Side-chain swaps in a minibinder against a TadE-like protein

The binder covered a helical face of the TadE-like protein from Posidoniimonas corsicana, nonpolar at one end and polar at the other, along with a neighboring strand. None of these designs was made or assayed, so every structure and binding effect is a prediction.

Target: MLLVVFALLDLGVAAVRDNTLSKAGRQVAREAVMSSRFAPAGVPSWGPATYSGVLDDGQIAPLVAGTPLPLLSADEVAVTVEWIDGDNAPGDRVRVTLAYDHAPLLGSLLPWGQTALRSETTMCITH

Starting binder: SEEEEALAELLEAADAAPDPERRERNREFVSRIAIVMSVIRRLLGPSAGPIYRGIADFFKVLLSQ

Modelled complex:
């Protein structure tokens, strides 16, 4: 019985972390699509080179500062931002991928082990 | 059965997600919940209906976000 309770708790934590990754990924994508080479004054241009880092990086952390991150450590969330059309102009697509390895609360006692959580958001740079 | 009904509701909630990748991951969560419910059935038998309902209601909220 006790193992069943911890398995349910582990799945609940994983689901919350997955929801949080999706929210954070959408926020990063929204900010990235506003940073085209035609971005308004005061908004830094971003892209088209692929960015790789963590959510706690100085370039990323301010973009998600208003987004709550329950049960996540920002320095453990891998972030990849891709300009998949090769340019950062309006009409081009930005793909943001967040990844987090959810370790089971009881280590290897659960039959599924570590859960690789991943959120992928694709947005178009303006119209 | 109550277990089957609970899992069907969870799968429906999982399939409602708009993102295909999110739907696939939610189906994986439901699969793992089904494993846990199977263990509960073996331990507690048919009197576990309220437990399956509680699990379904809790995870439906999480999978719908």
């Amino acid at each position: 019985m006790l193992l069943v309770v911890f398995a349910l708790l582990d799945l609940g934590v994983a689901a919350v972390r997955d929801n949080t990754l999706s929210k954070a990924g959408r926020q990063v994508a929204r900010e990235a699509v506003m940073s085209s080479r035609f971005a308004p004054a005061g908004v830094p241009s971003w892209g088209p080179a692929t960015y790789s880092g963590v959510l706690d990086d100085g370039q990323i952390a301010p973009l998600v500062a208003g987004t709550p991150l329950p049960l996540l450590s920002a320095d453990e969330v891998a972030v990849t931002v891709e300009w998949i059309d090769g340019d950062n102009a309006p009409g081009d697509r930005v793909r943001v991928t967040l990844a987090y390895d959810h370790a089971p609360l009881l280590g290897s006692l659960l039959p599924w082990g570590q859960t690789a959580l991943r959120s992928e958001t694709t947005m178009c740079i303006t119209h | 059965s109550e277990e089957e009904e609970a899992l069907a509701e969870l799968l429906e909630a999982a399939d409602a997600a708009p993102d295909p990748e999110r739907r696939e991951r939610n189906r994986e969560f439901v699969s793992r919940i089904a494993i846990v419910m199977s263990v509960i059935r073996r331990l507690l038998g048919p009197s576990a209906g309220p437990i399956y309902r509680g699990i379904a209601d809790f995870f439906k909220v999480l999978l719908s976000q």

The 65-residue binder made contact mainly through its second and third helices. Each mutant was built on and compared with the template, the best design up to that point.

Mutant 1 combined P18D, V61P and L62G. Binder P18 and V61 had no steady target contact, while L62 lay against target G12 and A15 and hydrogen-bonded to N19 through its backbone. This variant was predicted to bind worse, with no reliable pose. Proline and glycine side by side may have unsettled helix 3.

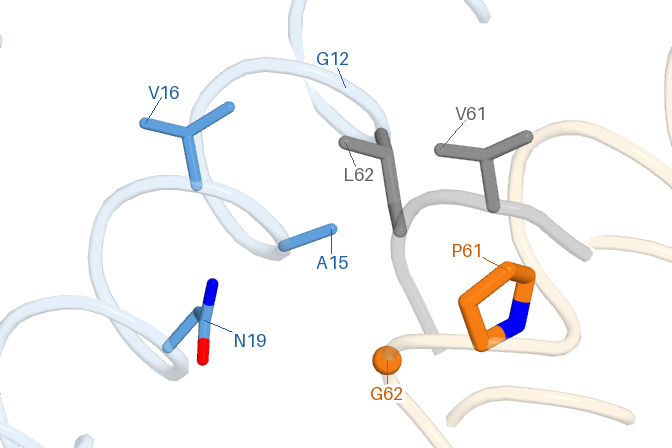
L62G and V61P near target G12, A15, V16 and N19, with old side chains gray, new ones orange and target residues blue. These views use one predicted model apiece and draw its polar contacts as dashes; the text follows the consensus of the predictions, so the two can differ.

Mutant 2 carried I55Y, F58I and L62K. Binder I55 rested on target L8 and L62 on G12 and A15; F58 had no regular partner. Together, the swaps greatly impaired predicted binding and left the pose uncertain. A bulky tyrosine or charged lysine may have suited this nonpolar surface poorly.

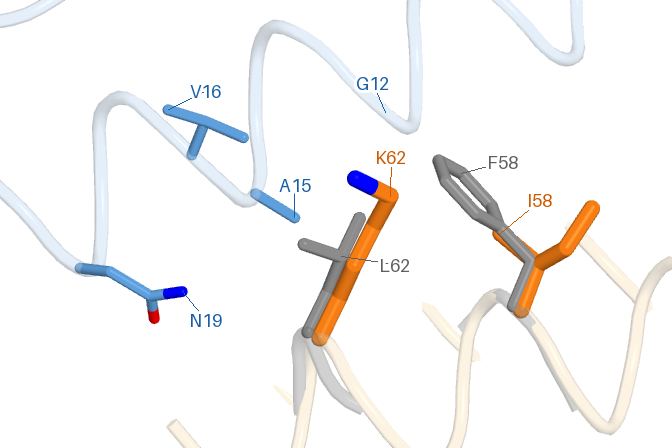
L62K and F58I, overlaid on the earlier design's pose, near target G12, A15, V16 and N19.

Mutant 3 was V39S, at a helix 2 position that leaned on target V4. The swap had a roughly neutral influence on modeled binding and was not kept. Serine only grazed V4, suggesting that this contact mattered little. Elsewhere, binder Q65 settled against target N19, and L62 lost touch with G12.

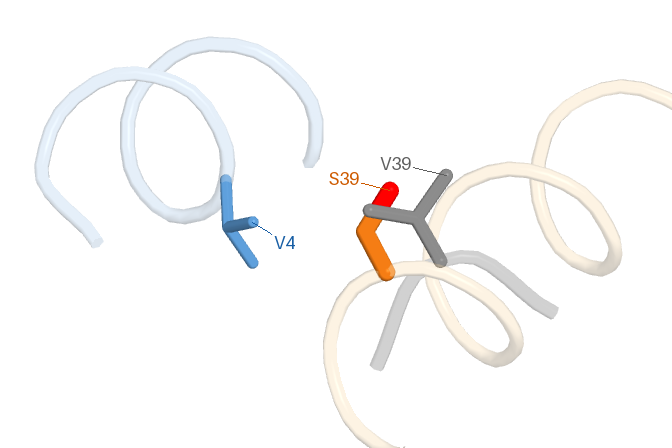
V39S beside target V4.

Mutant 4 joined R32K, L44Y and Y52H. Binder R32 lay along target L11 and W112 and hydrogen-bonded to T115, L44 touched M1, and Y52 had no lasting contact. In the model, the combination appeared to impair binding, and no dependable pose emerged. Lysine keeps the charge but lacks arginine's flat, hydrogen-bonding tip, one possible cause among the three swaps.

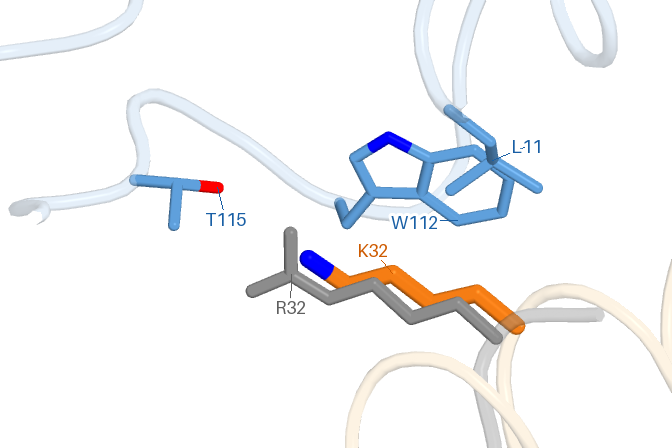
R32K with target L11, W112 and T115.

Mutant 5 was R25Q. Binder R25 lay against target D18, formed a salt bridge with it, and hydrogen-bonded to the backbone of R118. This variant was predicted to bind worse and could not be placed with confidence. Shorter and uncharged, glutamine probably could not tie the target's helix and strand together as arginine had.

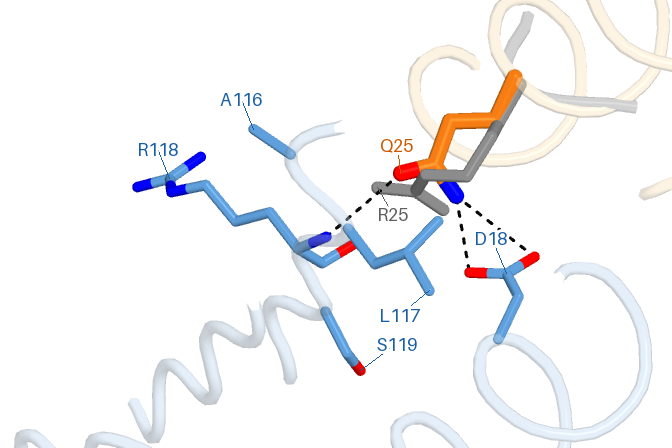
R25Q with target D18 and the stretch from A116 to S119.

Mutant 6 carried F29M, I40L and F59R. Binder F29 covered target A14 and A15, I40 met V4, and F59 spanned L8, L11 and G12. Introducing these swaps severely impaired computed binding, leaving no trustworthy pose. A charge on the nonpolar patch under F59 was a plausible cause, though it was not tried alone.

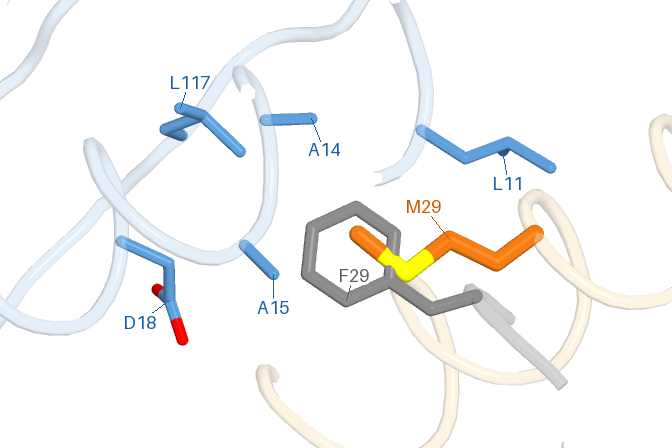
F29M with target L11, A14, A15, D18 and L117.

Mutant 7 combined L44I, F59M and L62Q. Binder L44 touched target M1, while F59 and L62 covered the helix from L8 to A15. The set disfavored predicted binding, and the pose was unresolved. Target G12 has no side chain and leaves a hollow, which a broad ring and a leucine may have covered better than methionine and polar glutamine.

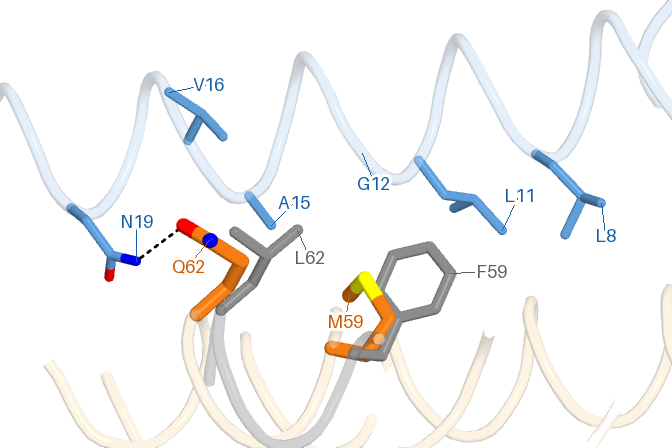
L62Q and F59M with target L8, L11, G12, A15, V16 and N19.

Mutant 8 was N26R, at a helix 2 position that just brushed target D18. In the model, it appeared to enhance binding greatly, and it became the template. The arginine hydrogen-bonded to target N19, despite sitting close to the like charge of binder R22. Its longer reach probably let it join the polar network around target D18 and N19.

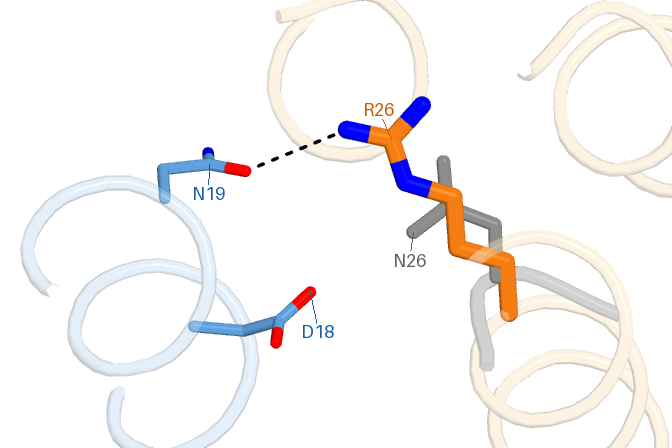
N26R with target D18 and N19.

Mutant 9 brought in E24A, L44A and Y52H. Of the original binder residues, only L44 had a steady contact, with target M1. This variant was predicted to bind better, and all three swaps were carried forward. None of the new residues held a contact, and binder F59 lost its packing on target L8, so the contacts did not explain the gain.

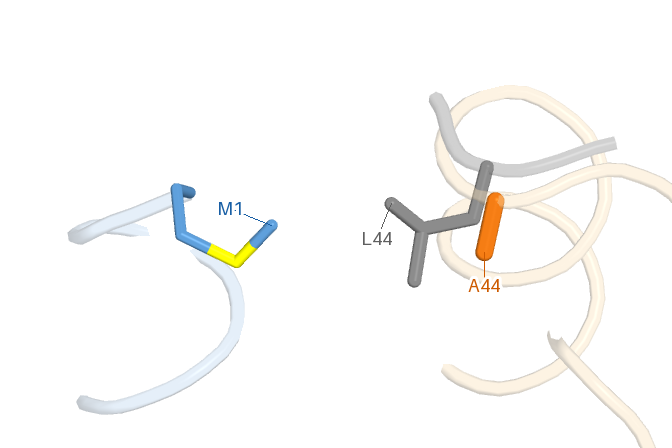
L44A beside target M1.

Mutant 10 carried R22K, F29M and L43F. Binder R22 formed a salt bridge with target D18 and a hydrogen bond with N19, F29 covered A14 and A15, and L43 skimmed M1 and V4. The swaps impaired modeled binding. M29 still covered both alanines and F43 rested on M1, but K22 exchanged the arginine's bonds for a hydrogen bond to target S22. Losing the link to both D18 and N19 may have been the cost.

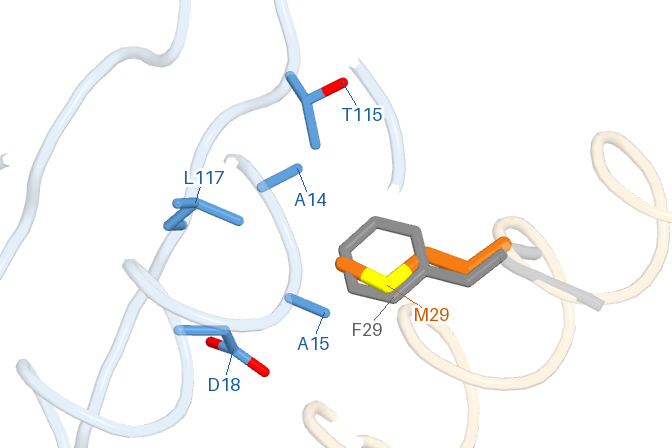
F29M with target A14, A15, D18, T115 and L117.

Mutant 11 combined R22Q, F29I and I40V. Binder R22 engaged target D18 and N19, F29 lay on A14 and A15, and I40 on V4. These changes disfavored predicted binding. Q22 kept only a hydrogen bond to D18, I29 stayed on the alanines, and V40 hardly reached V4. Binder Q65 also lost its bond to target N19, and binder E21 came near the like-charged target E120. A thinner polar network again offered a likely explanation.

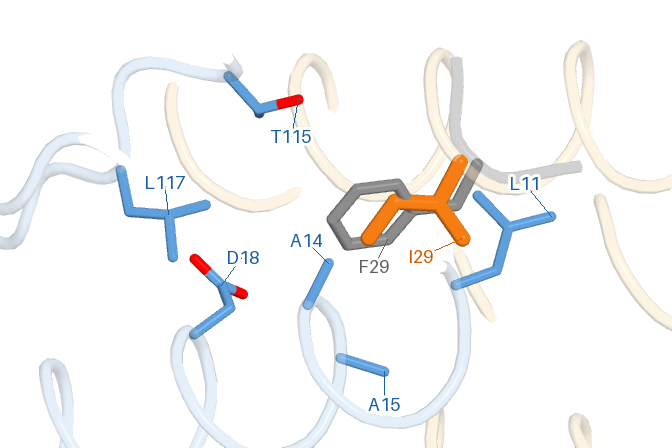
F29I with target L11, A14, A15, D18, T115 and L117.

Mutant 12 joined R25S, L43V and Q65V. In this template, binder R25 kept its earlier bonds and lay against target D18, L117 and R118; L43 skimmed M1 and V4, and Q65 hydrogen-bonded to N19. The modeled combination appeared to impair binding sharply and gave no credible pose. Serine was presumably too short to bridge helix and strand, and valine at 65 had no polar side chain for N19.

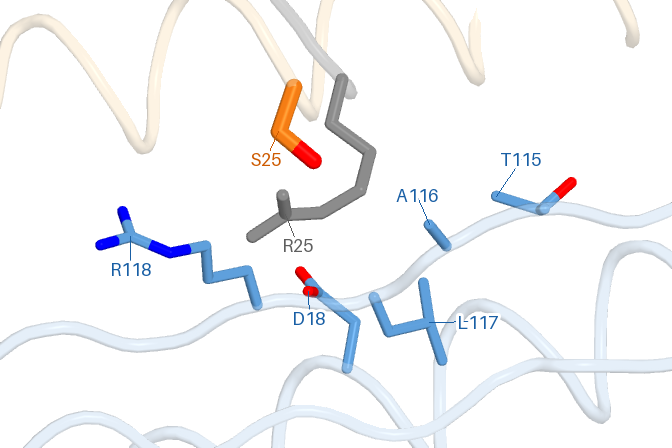
R25S with target D18 and T115 through R118.

Mutant 13 carried R25M, R32I and F59L. Binder R25 linked target D18 to the strand, R32 met L11, W112 and T115, and F59 covered L11 and G12. This variant was predicted to bind far worse, without a settled pose. Nonpolar side chains could not supply either arginine's hydrogen bonds, which probably contributed.

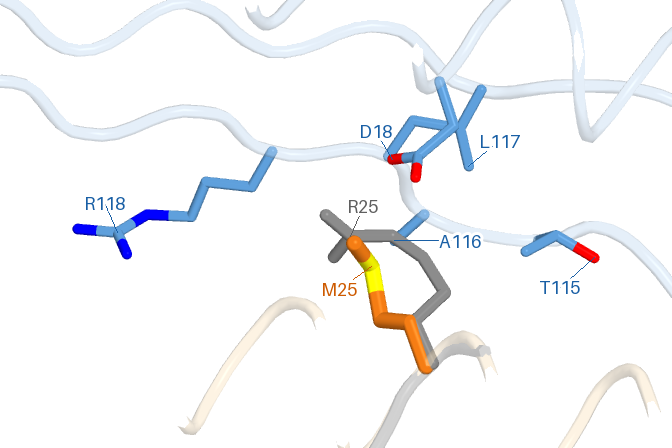
R25M, overlaid on the earlier design's pose, with target D18 and T115 through R118.

Mutant 14 combined R22Q, R25L and L62S. Both binder arginines paired with target D18, and L62 now rested on A15 and V16. Introducing the swaps greatly impaired computed binding, and no reliable pose was found. Removing both salt bridges likely left D18 without a countercharge, while serine offered little nonpolar cover.

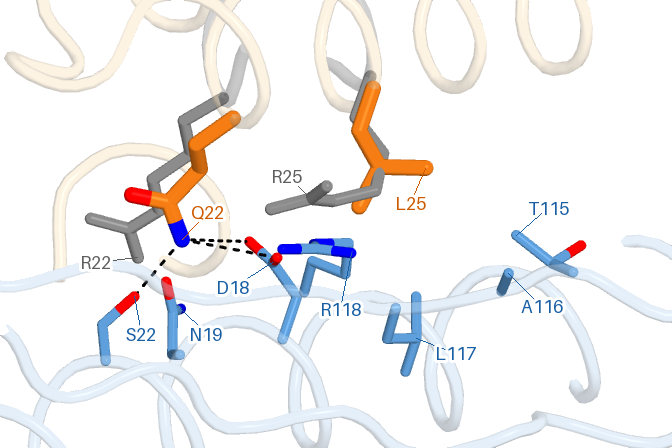
R25L and R22Q with target D18, N19, S22 and T115 through R118.

Mutant 15 repeated V39S on the current template, where binder V39 still leaned on target V4. Its influence on predicted binding was about neutral, and the template stayed. Serine again made only glancing contact, consistent with a dispensable position.

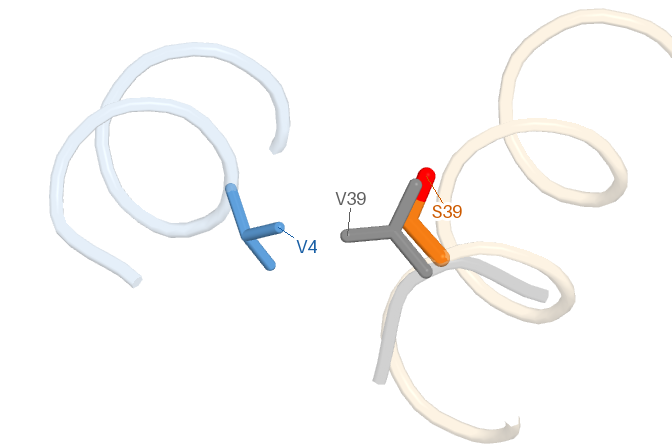
V39S next to target V4.

Mutant 16 combined E2P, V39S and L63F. Binder V39 touched target V4, while E2 and L63 had no steady partner. In the model, the set appeared to enhance binding, and all three were kept. S39 grazed V4, and neither P2 nor F63 held a contact. Since V39S alone had been neutral, the gain probably involved the other swaps, but the contacts did not reveal how.

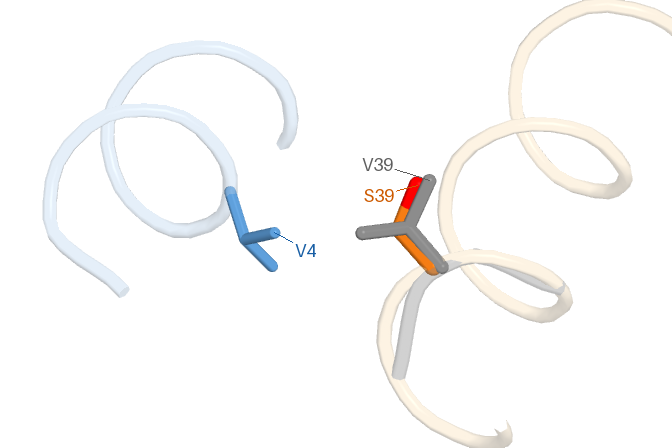
V39S alongside target V4.

Mutant 16 was the best design overall, with a confidently modeled interface and far better predicted binding than the start. It carried E2P, E24A, N26R, V39S, L44A, Y52H and L63F.

Final binder: SPEEEALAELLEAADAAPDPERRARRREFVSRIAIVMSSIRRLAGPSAGPIHRGIADFFKVLFSQ

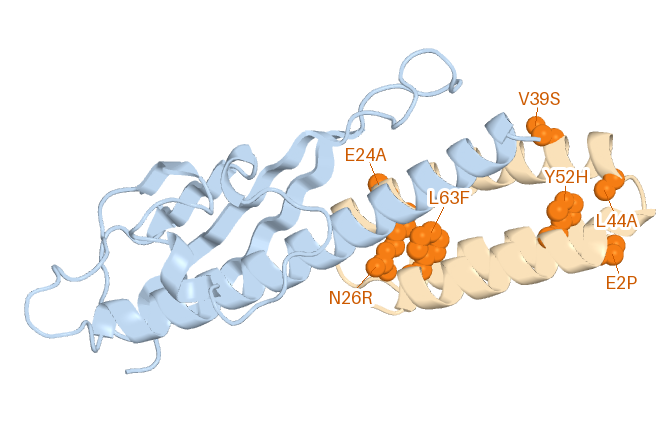
The final complex, with the target pale blue, the binder pale orange and side chains that differ from the start as orange spheres.

The predictions favored long, positive, hydrogen-bonding side chains around target D18 and N19. Binder R25 tied D18 to the strand backbone, R26 reached N19, and R22 engaged both. Single swaps supported R25 and R26; the case for R22 rested on combined swaps. Binder E21 paired with target R118, Q65 bonded to N19, and R32 reached T115 while lying on L11 and W112.

Along the rest of the helix, the favored designs kept nonpolar cover: binder F29 on target A14 and A15, F59 on L11 and G12, L62 on A15 and V16, V36 and I55 on L8, and I40 on V4. Binder positions 39 and 44, near the target's N-terminus, tolerated small residues. The predictions argued against replacing R25 and, less directly, against replacing R22 or R32, exchanging the rings at 29 and 59, or putting glycine, polar or charged residues at 62.